# Shaping a nanobody against an SMI1/KNR4 family protein

The target is an SMI1/KNR4 family protein from Vibrionaceae: MNISNKAADSLRMVWLYPNSALNKKIDVSLYKELSEEIPDDILQITEIIPEKDLEKVHNAFSPYMDNSDITPFLVNYGNVVTCIGIGEHNDGFIYCYDADFGCFLLEQNIEFFLYKLVDV

The starting nanobody, numbered sequentially rather than by an antibody scheme, is: EVQLVESGGGVVQPGGSLRLSCAASGFSISDYGLYWYRQAAGIERELIASIKRRGKINYVDSVKGRFTISRDNSENTMYLQMNSLRAEDTGLYYCTAKYIIIGSRYLEDHAEYWGQGTLVTVSS

Co-folded model of the target and the binder:
Amino acid sequence: MNISNKAADSLRMVWLYPNSALNKKIDVSLYKELSEEIPDDILQITEIIPEKDLEKVHNAFSPYMDNSDITPFLVNYGNVVTCIGIGEHNDGFIYCYDADFGCFLLEQNIEFFLYKLVDV
Amino acid sequence: EVQLVESGGGVVQPGGSLRLSCAASGFSISDYGLYWYRQAAGIERELIASIKRRGKINYVDSVKGRFTISRDNSENTMYLQMNSLRAEDTGLYYCTAKYIIIGSRYLEDHAEYWGQGTLVTVSS
């Protein structure tokens, strides 16, 4: 699995500073397309996928995703993973993938994504 | 026995239309995401269209605006309407049905069924 420069830096930030993401919540109301499709108000981040598991997770999820240029790096409550763009066109973009509703672009970089997480 | 059976392939001139069907038996498609793949000679299968369990639809750029995926859960069947066909659309078209459960061990459960394919040939 090839990880782009921006995606690699973003993943490293989360691995070095796990409290920036772990147990934080995505506020679904901030994302119009997502809030229109899914019933949840929040998506809690329950696990950070470690570096050693990234390639295995990417390969396991790829058959079920619409886009092979993304890879999961966070597990959310509610049958959801948070993914990061690893292609040239979407390097470092942050997505929500819901097993029942599909993939939704959230932010263009990790910094905006982490800043908008809520701590309740 | 679980089966997916594609039909509706054939030979068509450029600019023509075909409607593919994917009929399921042995399970209900209502619980699954549904996908069309195509495979041209000498190339790996490529995803071209998907319709998720709750109805969200995605297409690859090369077919967007020309192909329409749909599902009819009461008939246990998925469709692909293909318009404005081009020579590069020639290939074997497969339908799939996929189901996943995500948890702390990542993919906690999954199932994936494939049809045998239906051939589409676009030639002048």

All structures and binding effects described here are computed predictions, not measurements.

## Contacts from CDR2 and CDR3

The binder's Lys56 rests on target Phe101 and hydrogen-bonds to the Cys103 backbone. If K56M were the only change, would binding stay the same? Yes, it is predicted to stay about level, so the starting design remains the current lead. Methionine loses the hydrogen bond but touches target Phe101 and Phe104, perhaps an even trade.

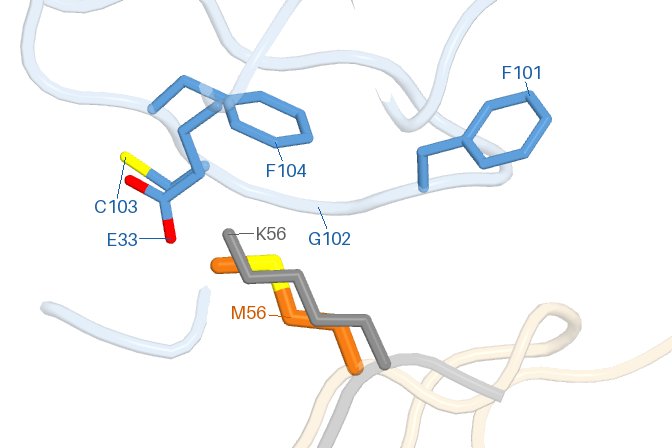
K56M, with the old side chain gray, the new one orange, and target residues including Phe101, Cys103 and Phe104 blue. Throughout, dashed lines are the polar contacts of just the one model drawn; a bond that most other predictions lack is treated as absent in the text.

Binder Ile102 nestles among target Phe61, Asn79, Val80 and Val81, with a backbone hydrogen bond to Asn79. Does the I102N candidate bind better or worse? Worse; predicted binding drops. No reliable pose emerges, but a polar amide probably suits this largely greasy pocket poorly.

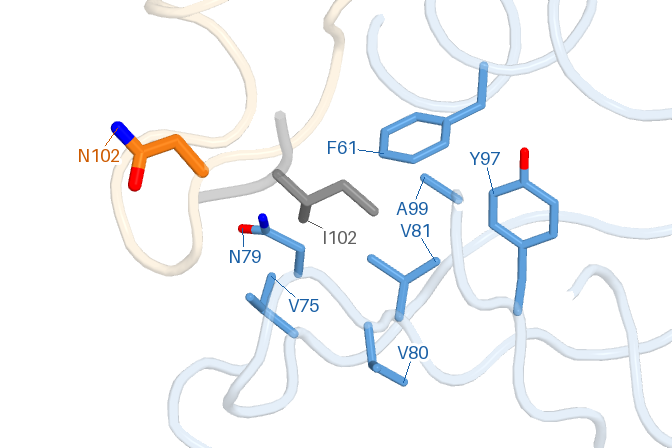
I102N among target Phe61, Asn79, Val80 and Val81.

Nearby, binder Ile100 touches target Tyr64, Tyr97 and Ala99. Does I100W damage the interface? Yes, binding is expected to suffer. The candidate cannot be placed with confidence, and tryptophan may simply be too large for the space.

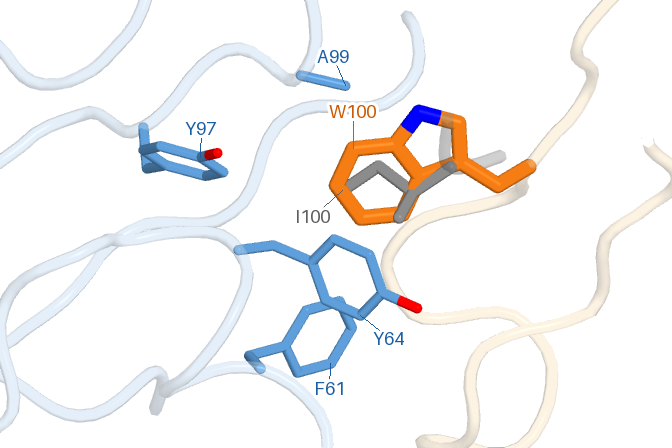
I100W beside target Tyr64, Tyr97 and Ala99.

## Around target Phe101 and Asp66

Binder Arg54 lies against target Asp100 and Phe101, sharing a backbone hydrogen bond with Asp100. Would R54F leave binding unchanged? No, predicted binding increases, and this candidate becomes the current lead. Phenylalanine touches the same residues, although the hydrogen bond is absent from this model. Its ring plausibly makes a better partner for target Phe101.

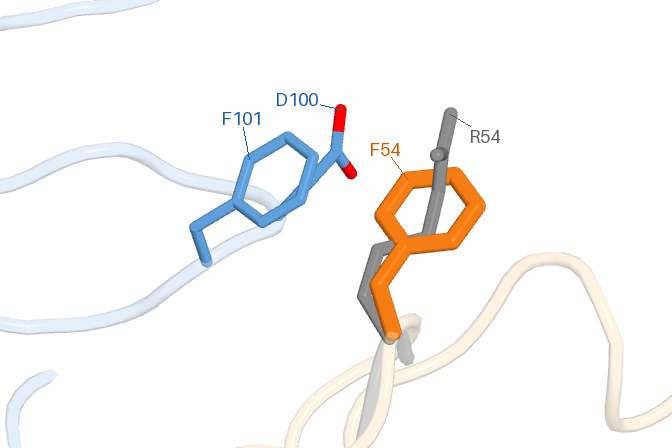
R54F against target Asp100 and Phe101.

Binder Tyr35, in CDR1, hydrogen-bonds to the target's Tyr64 backbone, while binder Phe54 covers target Asp100 and Phe101. Do Y35H and F54W together help or hurt? They hurt, with a large predicted loss and no dependable pose. Histidine may not reach the backbone, or tryptophan may crowd its neighbors, but the two effects cannot be separated.

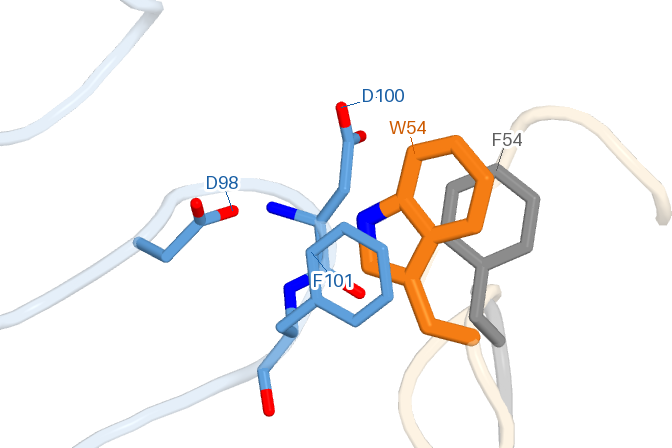
F54W laid onto the earlier design's pose, near target Asp98, Asp100 and Phe101.

In the current lead, Lys56 touches target Phe104 and bonds to the Cys103 backbone. Does K56N harm the interface? No, predicted binding holds, though the replacement is not kept. Asparagine hydrogen-bonds to the target's Phe101 backbone instead, which may offset the lost contacts, including a bond between binder Asn58 and target Asp66.

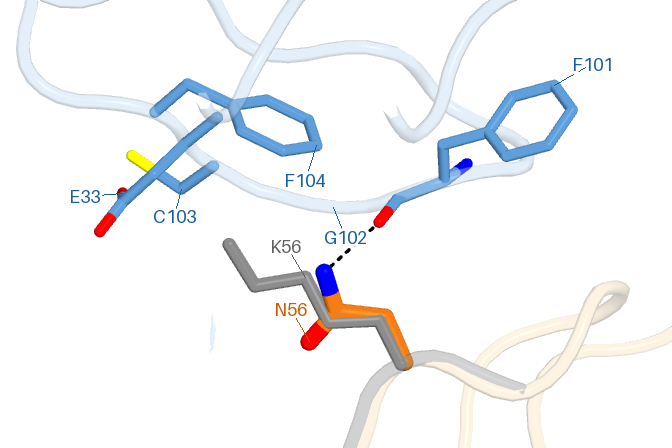
K56N near target Phe101, Cys103 and Phe104.

The current lead's Asn58 hydrogen-bonds to target Asp66. With N58Y as the only difference, would binding remain the same? No, it is predicted to increase, and Tyr58 is carried forward alongside Phe54. Tyrosine lies against Asp66, and its broad surface may be worth more than the small polar contact it replaces.

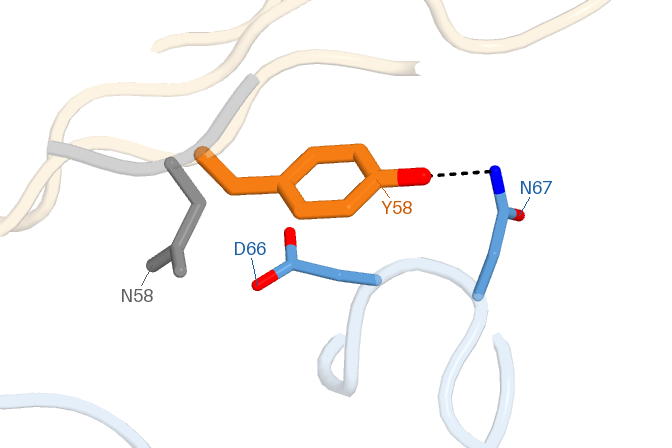
N58Y beside target Asp66 and Asn67.

Binder Lys56 now forms a salt bridge with target Glu33 and contacts the stretch from Phe101 to Phe104. Binder Tyr106 touches target Ile49, Val57, Phe61 and Val75 and hydrogen-bonds to Asp53. Would a candidate carrying both K56I and Y106M hold the target more or less tightly than the current lead? It is predicted to bind far less tightly. No trustworthy pose emerges, so the cause could be the lost charge, the lost aromatic ring or both.

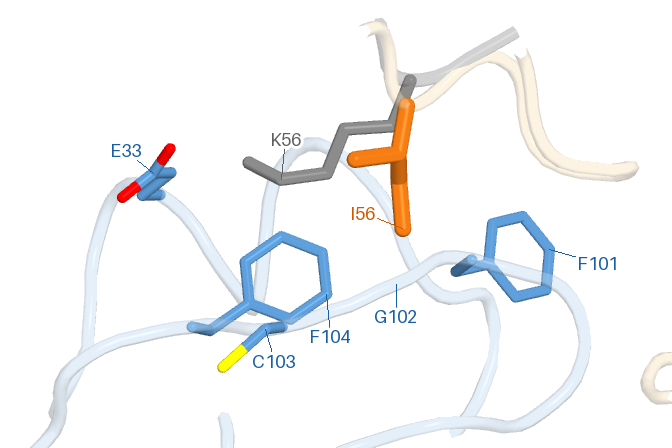
K56I laid onto the earlier design's pose, near target Glu33, Phe101 and Phe104.

Binder Phe54 sits on target Asp100 and Phe101, now with a backbone hydrogen bond to Asp100. Does the reversion F54R damage the interface? Yes, predicted binding falls sharply. Arginine touches only Phe101, and binder Arg53 loses its own backbone bond to Asp100, suggesting that phenylalanine helps seat the loop.

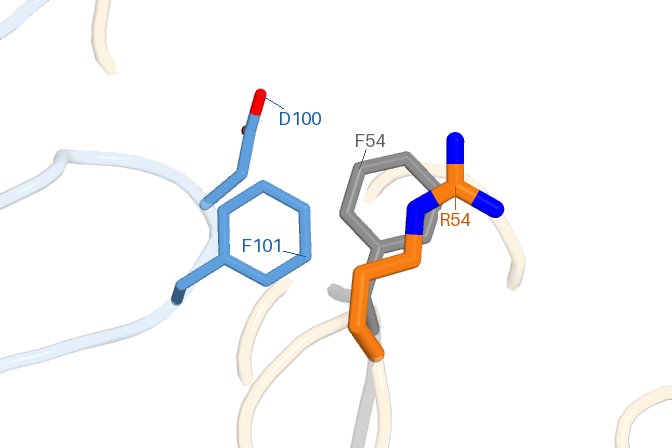
F54R against target Asp100 and Phe101.

## CDR3 and the surface around target Phe61

Binder Ile100 contacts target Phe61, Tyr64 and Ala99, with a backbone bond to Asn79, while binder Leu107 touches target Ala60 and Phe61. Would binding stay the same with I100L and L107I? No, it is predicted to rise greatly, and both replacements join the current lead.

Both positions keep their partners. Elsewhere, binder Ile102 gains contact with target Ala99, and binder Arg105 gains a backbone hydrogen bond to target Glu47. Shifting the side-chain branches may let CDR3 settle more snugly, though neither replacement can be credited alone.

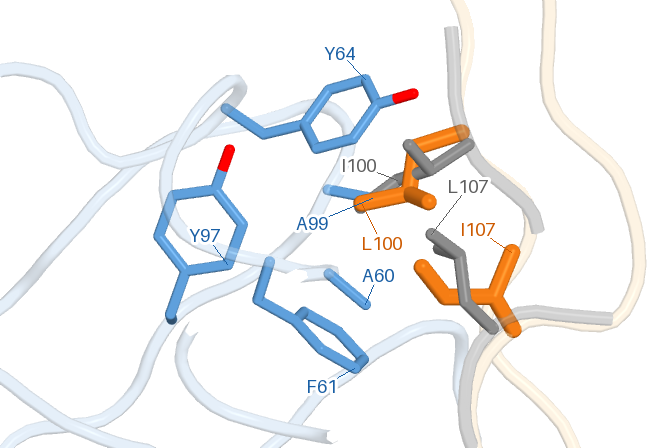
I100L and L107I among target Ala60, Phe61, Tyr64 and Ala99.

Binder Ile102 now meets target Phe61, Asn79, Val80, Val81 and Ala99. Does the I102S candidate bind better or worse than the current lead? Much worse, the prediction says, and its placement is uncertain. As with asparagine, a polar side chain probably cannot stand in for isoleucine's hydrophobic bulk.

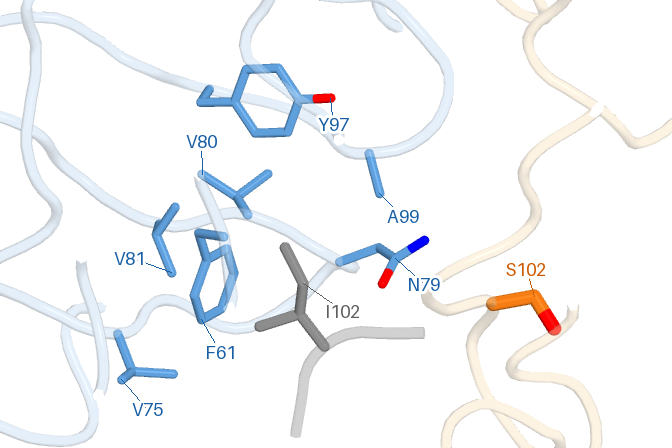
I102S laid onto the earlier design's pose, among target Phe61, Val80, Val81 and Ala99.

Binder Arg105 engages target Glu47 through a backbone hydrogen bond. Would R105Y weaken the interface? Yes, modelled binding suffers badly. The new tyrosine touches target Ile49, Pro50, Asp53 and Val57 and hydrogen-bonds to Asp53, but binder Tyr106 loses its hold on Ile49 and Asp53. The neighboring tyrosines appear to compete for one site.

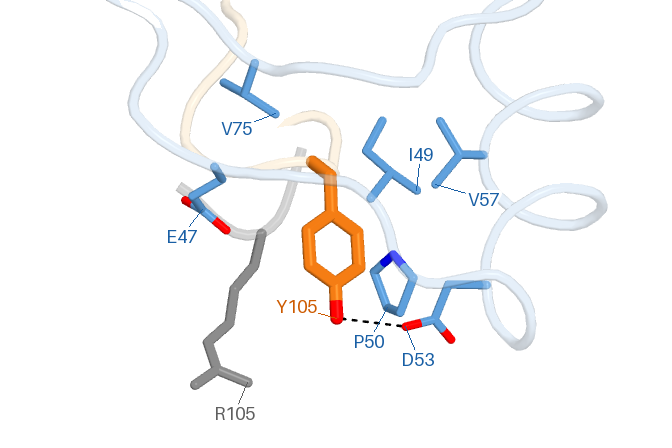
R105Y near target Glu47, Ile49, Pro50, Asp53 and Val57.

## CDR2 and the target's acidic residues

Binder Lys56 pairs with target Glu33 and lies along Phe101, Gly102 and Phe104. Would K56S leave binding as it is? No, predicted binding decreases steeply. Serine bonds to the Phe101 backbone but gives up the salt bridge and packing, and CDR3 loses contacts with target Glu47 and Phe61. Methionine and asparagine were tolerated in designs lacking that salt bridge, so lysine may matter more once it reaches Glu33.

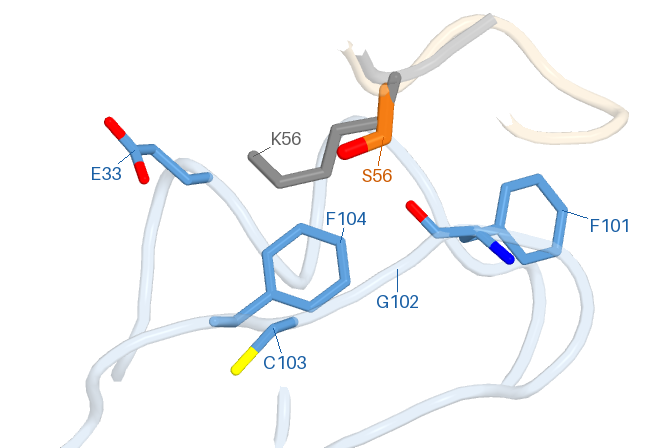
K56S near target Glu33, Phe101, Gly102 and Phe104.

Binder Arg53 holds target Asp100 through a salt bridge, packing and a backbone hydrogen bond. Does the R53N candidate bind better or worse than the current lead? It is predicted to be far worse. Asparagine still touches and hydrogen-bonds to Asp100, but a neutral amide is probably a poor substitute for the charge pair.

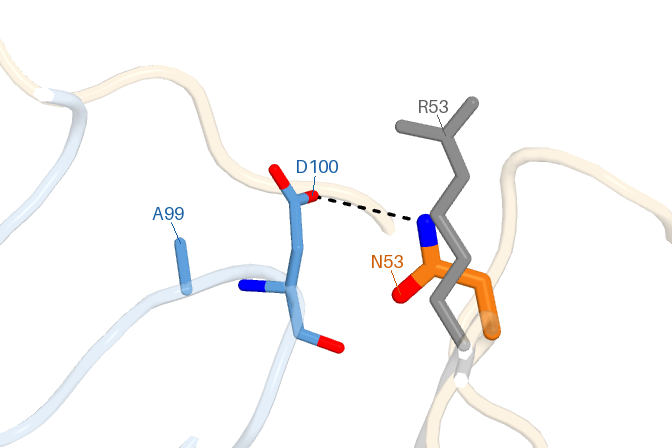
R53N beside target Ala99 and Asp100.

Binder Phe54 rests on target Asp100 and Phe101, while binder Tyr58 touches target Asp66 and Asn67 and hydrogen-bonds to the latter. Do F54R and Y58N together damage the interface? Yes, the computed loss is large. Arginine keeps the packing, but Asn58 finds no stable partner, and the backbone bonds from binder positions 53, 54 and 105 disappear. This fits the single replacements, which favored both aromatic residues.

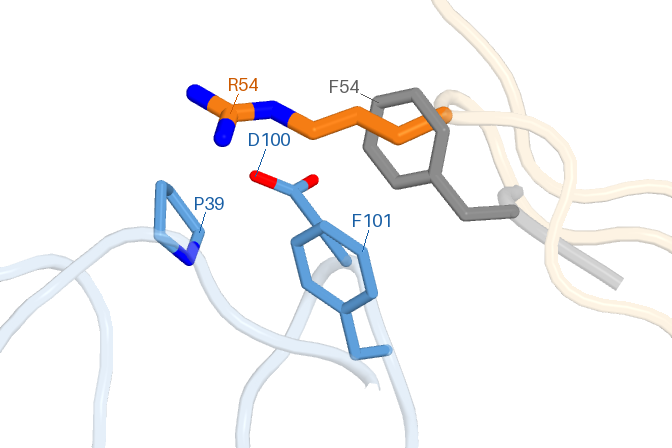
F54R near target Pro39, Asp100 and Phe101.

Binder Ser50 hydrogen-bonds to target Asp66. If S50G were the only difference, would binding hold? No, it is predicted to drop substantially. Glycine makes no lasting target contact. The missing hydroxyl is a likely cause, and extra backbone flexibility may contribute.

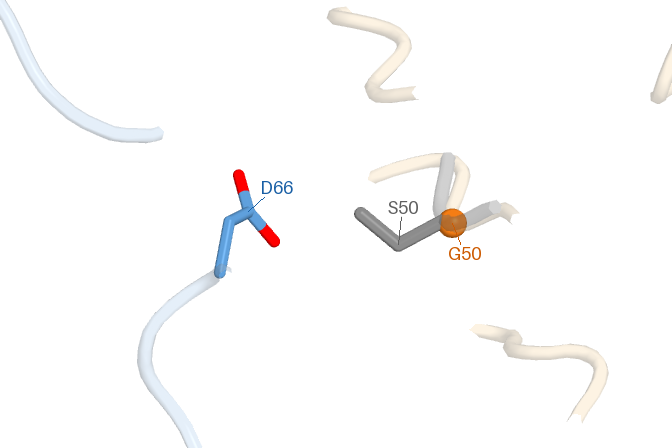
S50G beside target Asp66.

## What this target wants from a binder

The best design carries R54F, N58Y, I100L and L107I. It has a confidently modelled interface and is predicted to bind far better than the start.

Its sequence is: EVQLVESGGGVVQPGGSLRLSCAASGFSISDYGLYWYRQAAGIERELIASIKRFGKIYYVDSVKGRFTISRDNSENTMYLQMNSLRAEDTGLYYCTAKYLIIGSRYIEDHAEYWGQGTLVTVSS

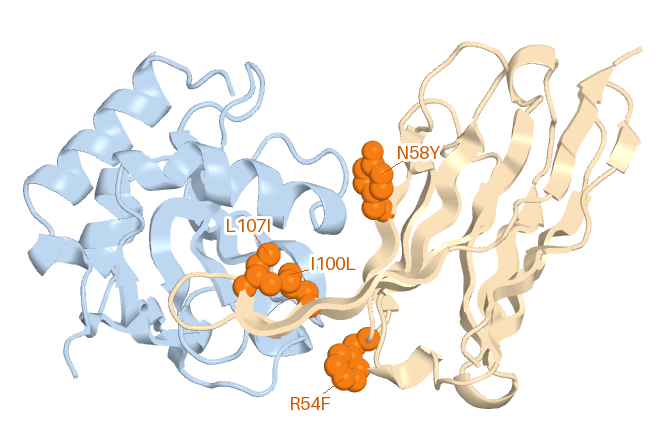
The final complex, with the target pale blue, the binder pale orange and side chains that differ from the start as orange spheres.

In CDR3, the predictions favor well-fitted hydrophobic side chains around target Phe61: isoleucine at binder position 102, and Leu100 paired with Ile107. Binder Tyr106 spans nonpolar target residues while bonding to Asp53, although it was never replaced alone.

In CDR2, they favor positive charges facing the target's acids, with Arg53 against Asp100 and Lys56 against Glu33. They also favor phenylalanine at 54 beside target Phe101, and both Tyr58 and the Ser50 hydroxyl at target Asp66. Binder Lys52 forms a salt bridge with Asp66 too, but its contribution is untested.

The predictions argue against small polar residues at binder position 102, tryptophan at 100, a competing tyrosine at 105, and stripping away CDR2's established salt bridges or the Ser50 hydrogen bond. Y35H with F54W, and K56I with Y106M, are disfavored as pairs. Overall, the predictions favor side chains that fit their own patch while leaving their neighbors' contacts intact.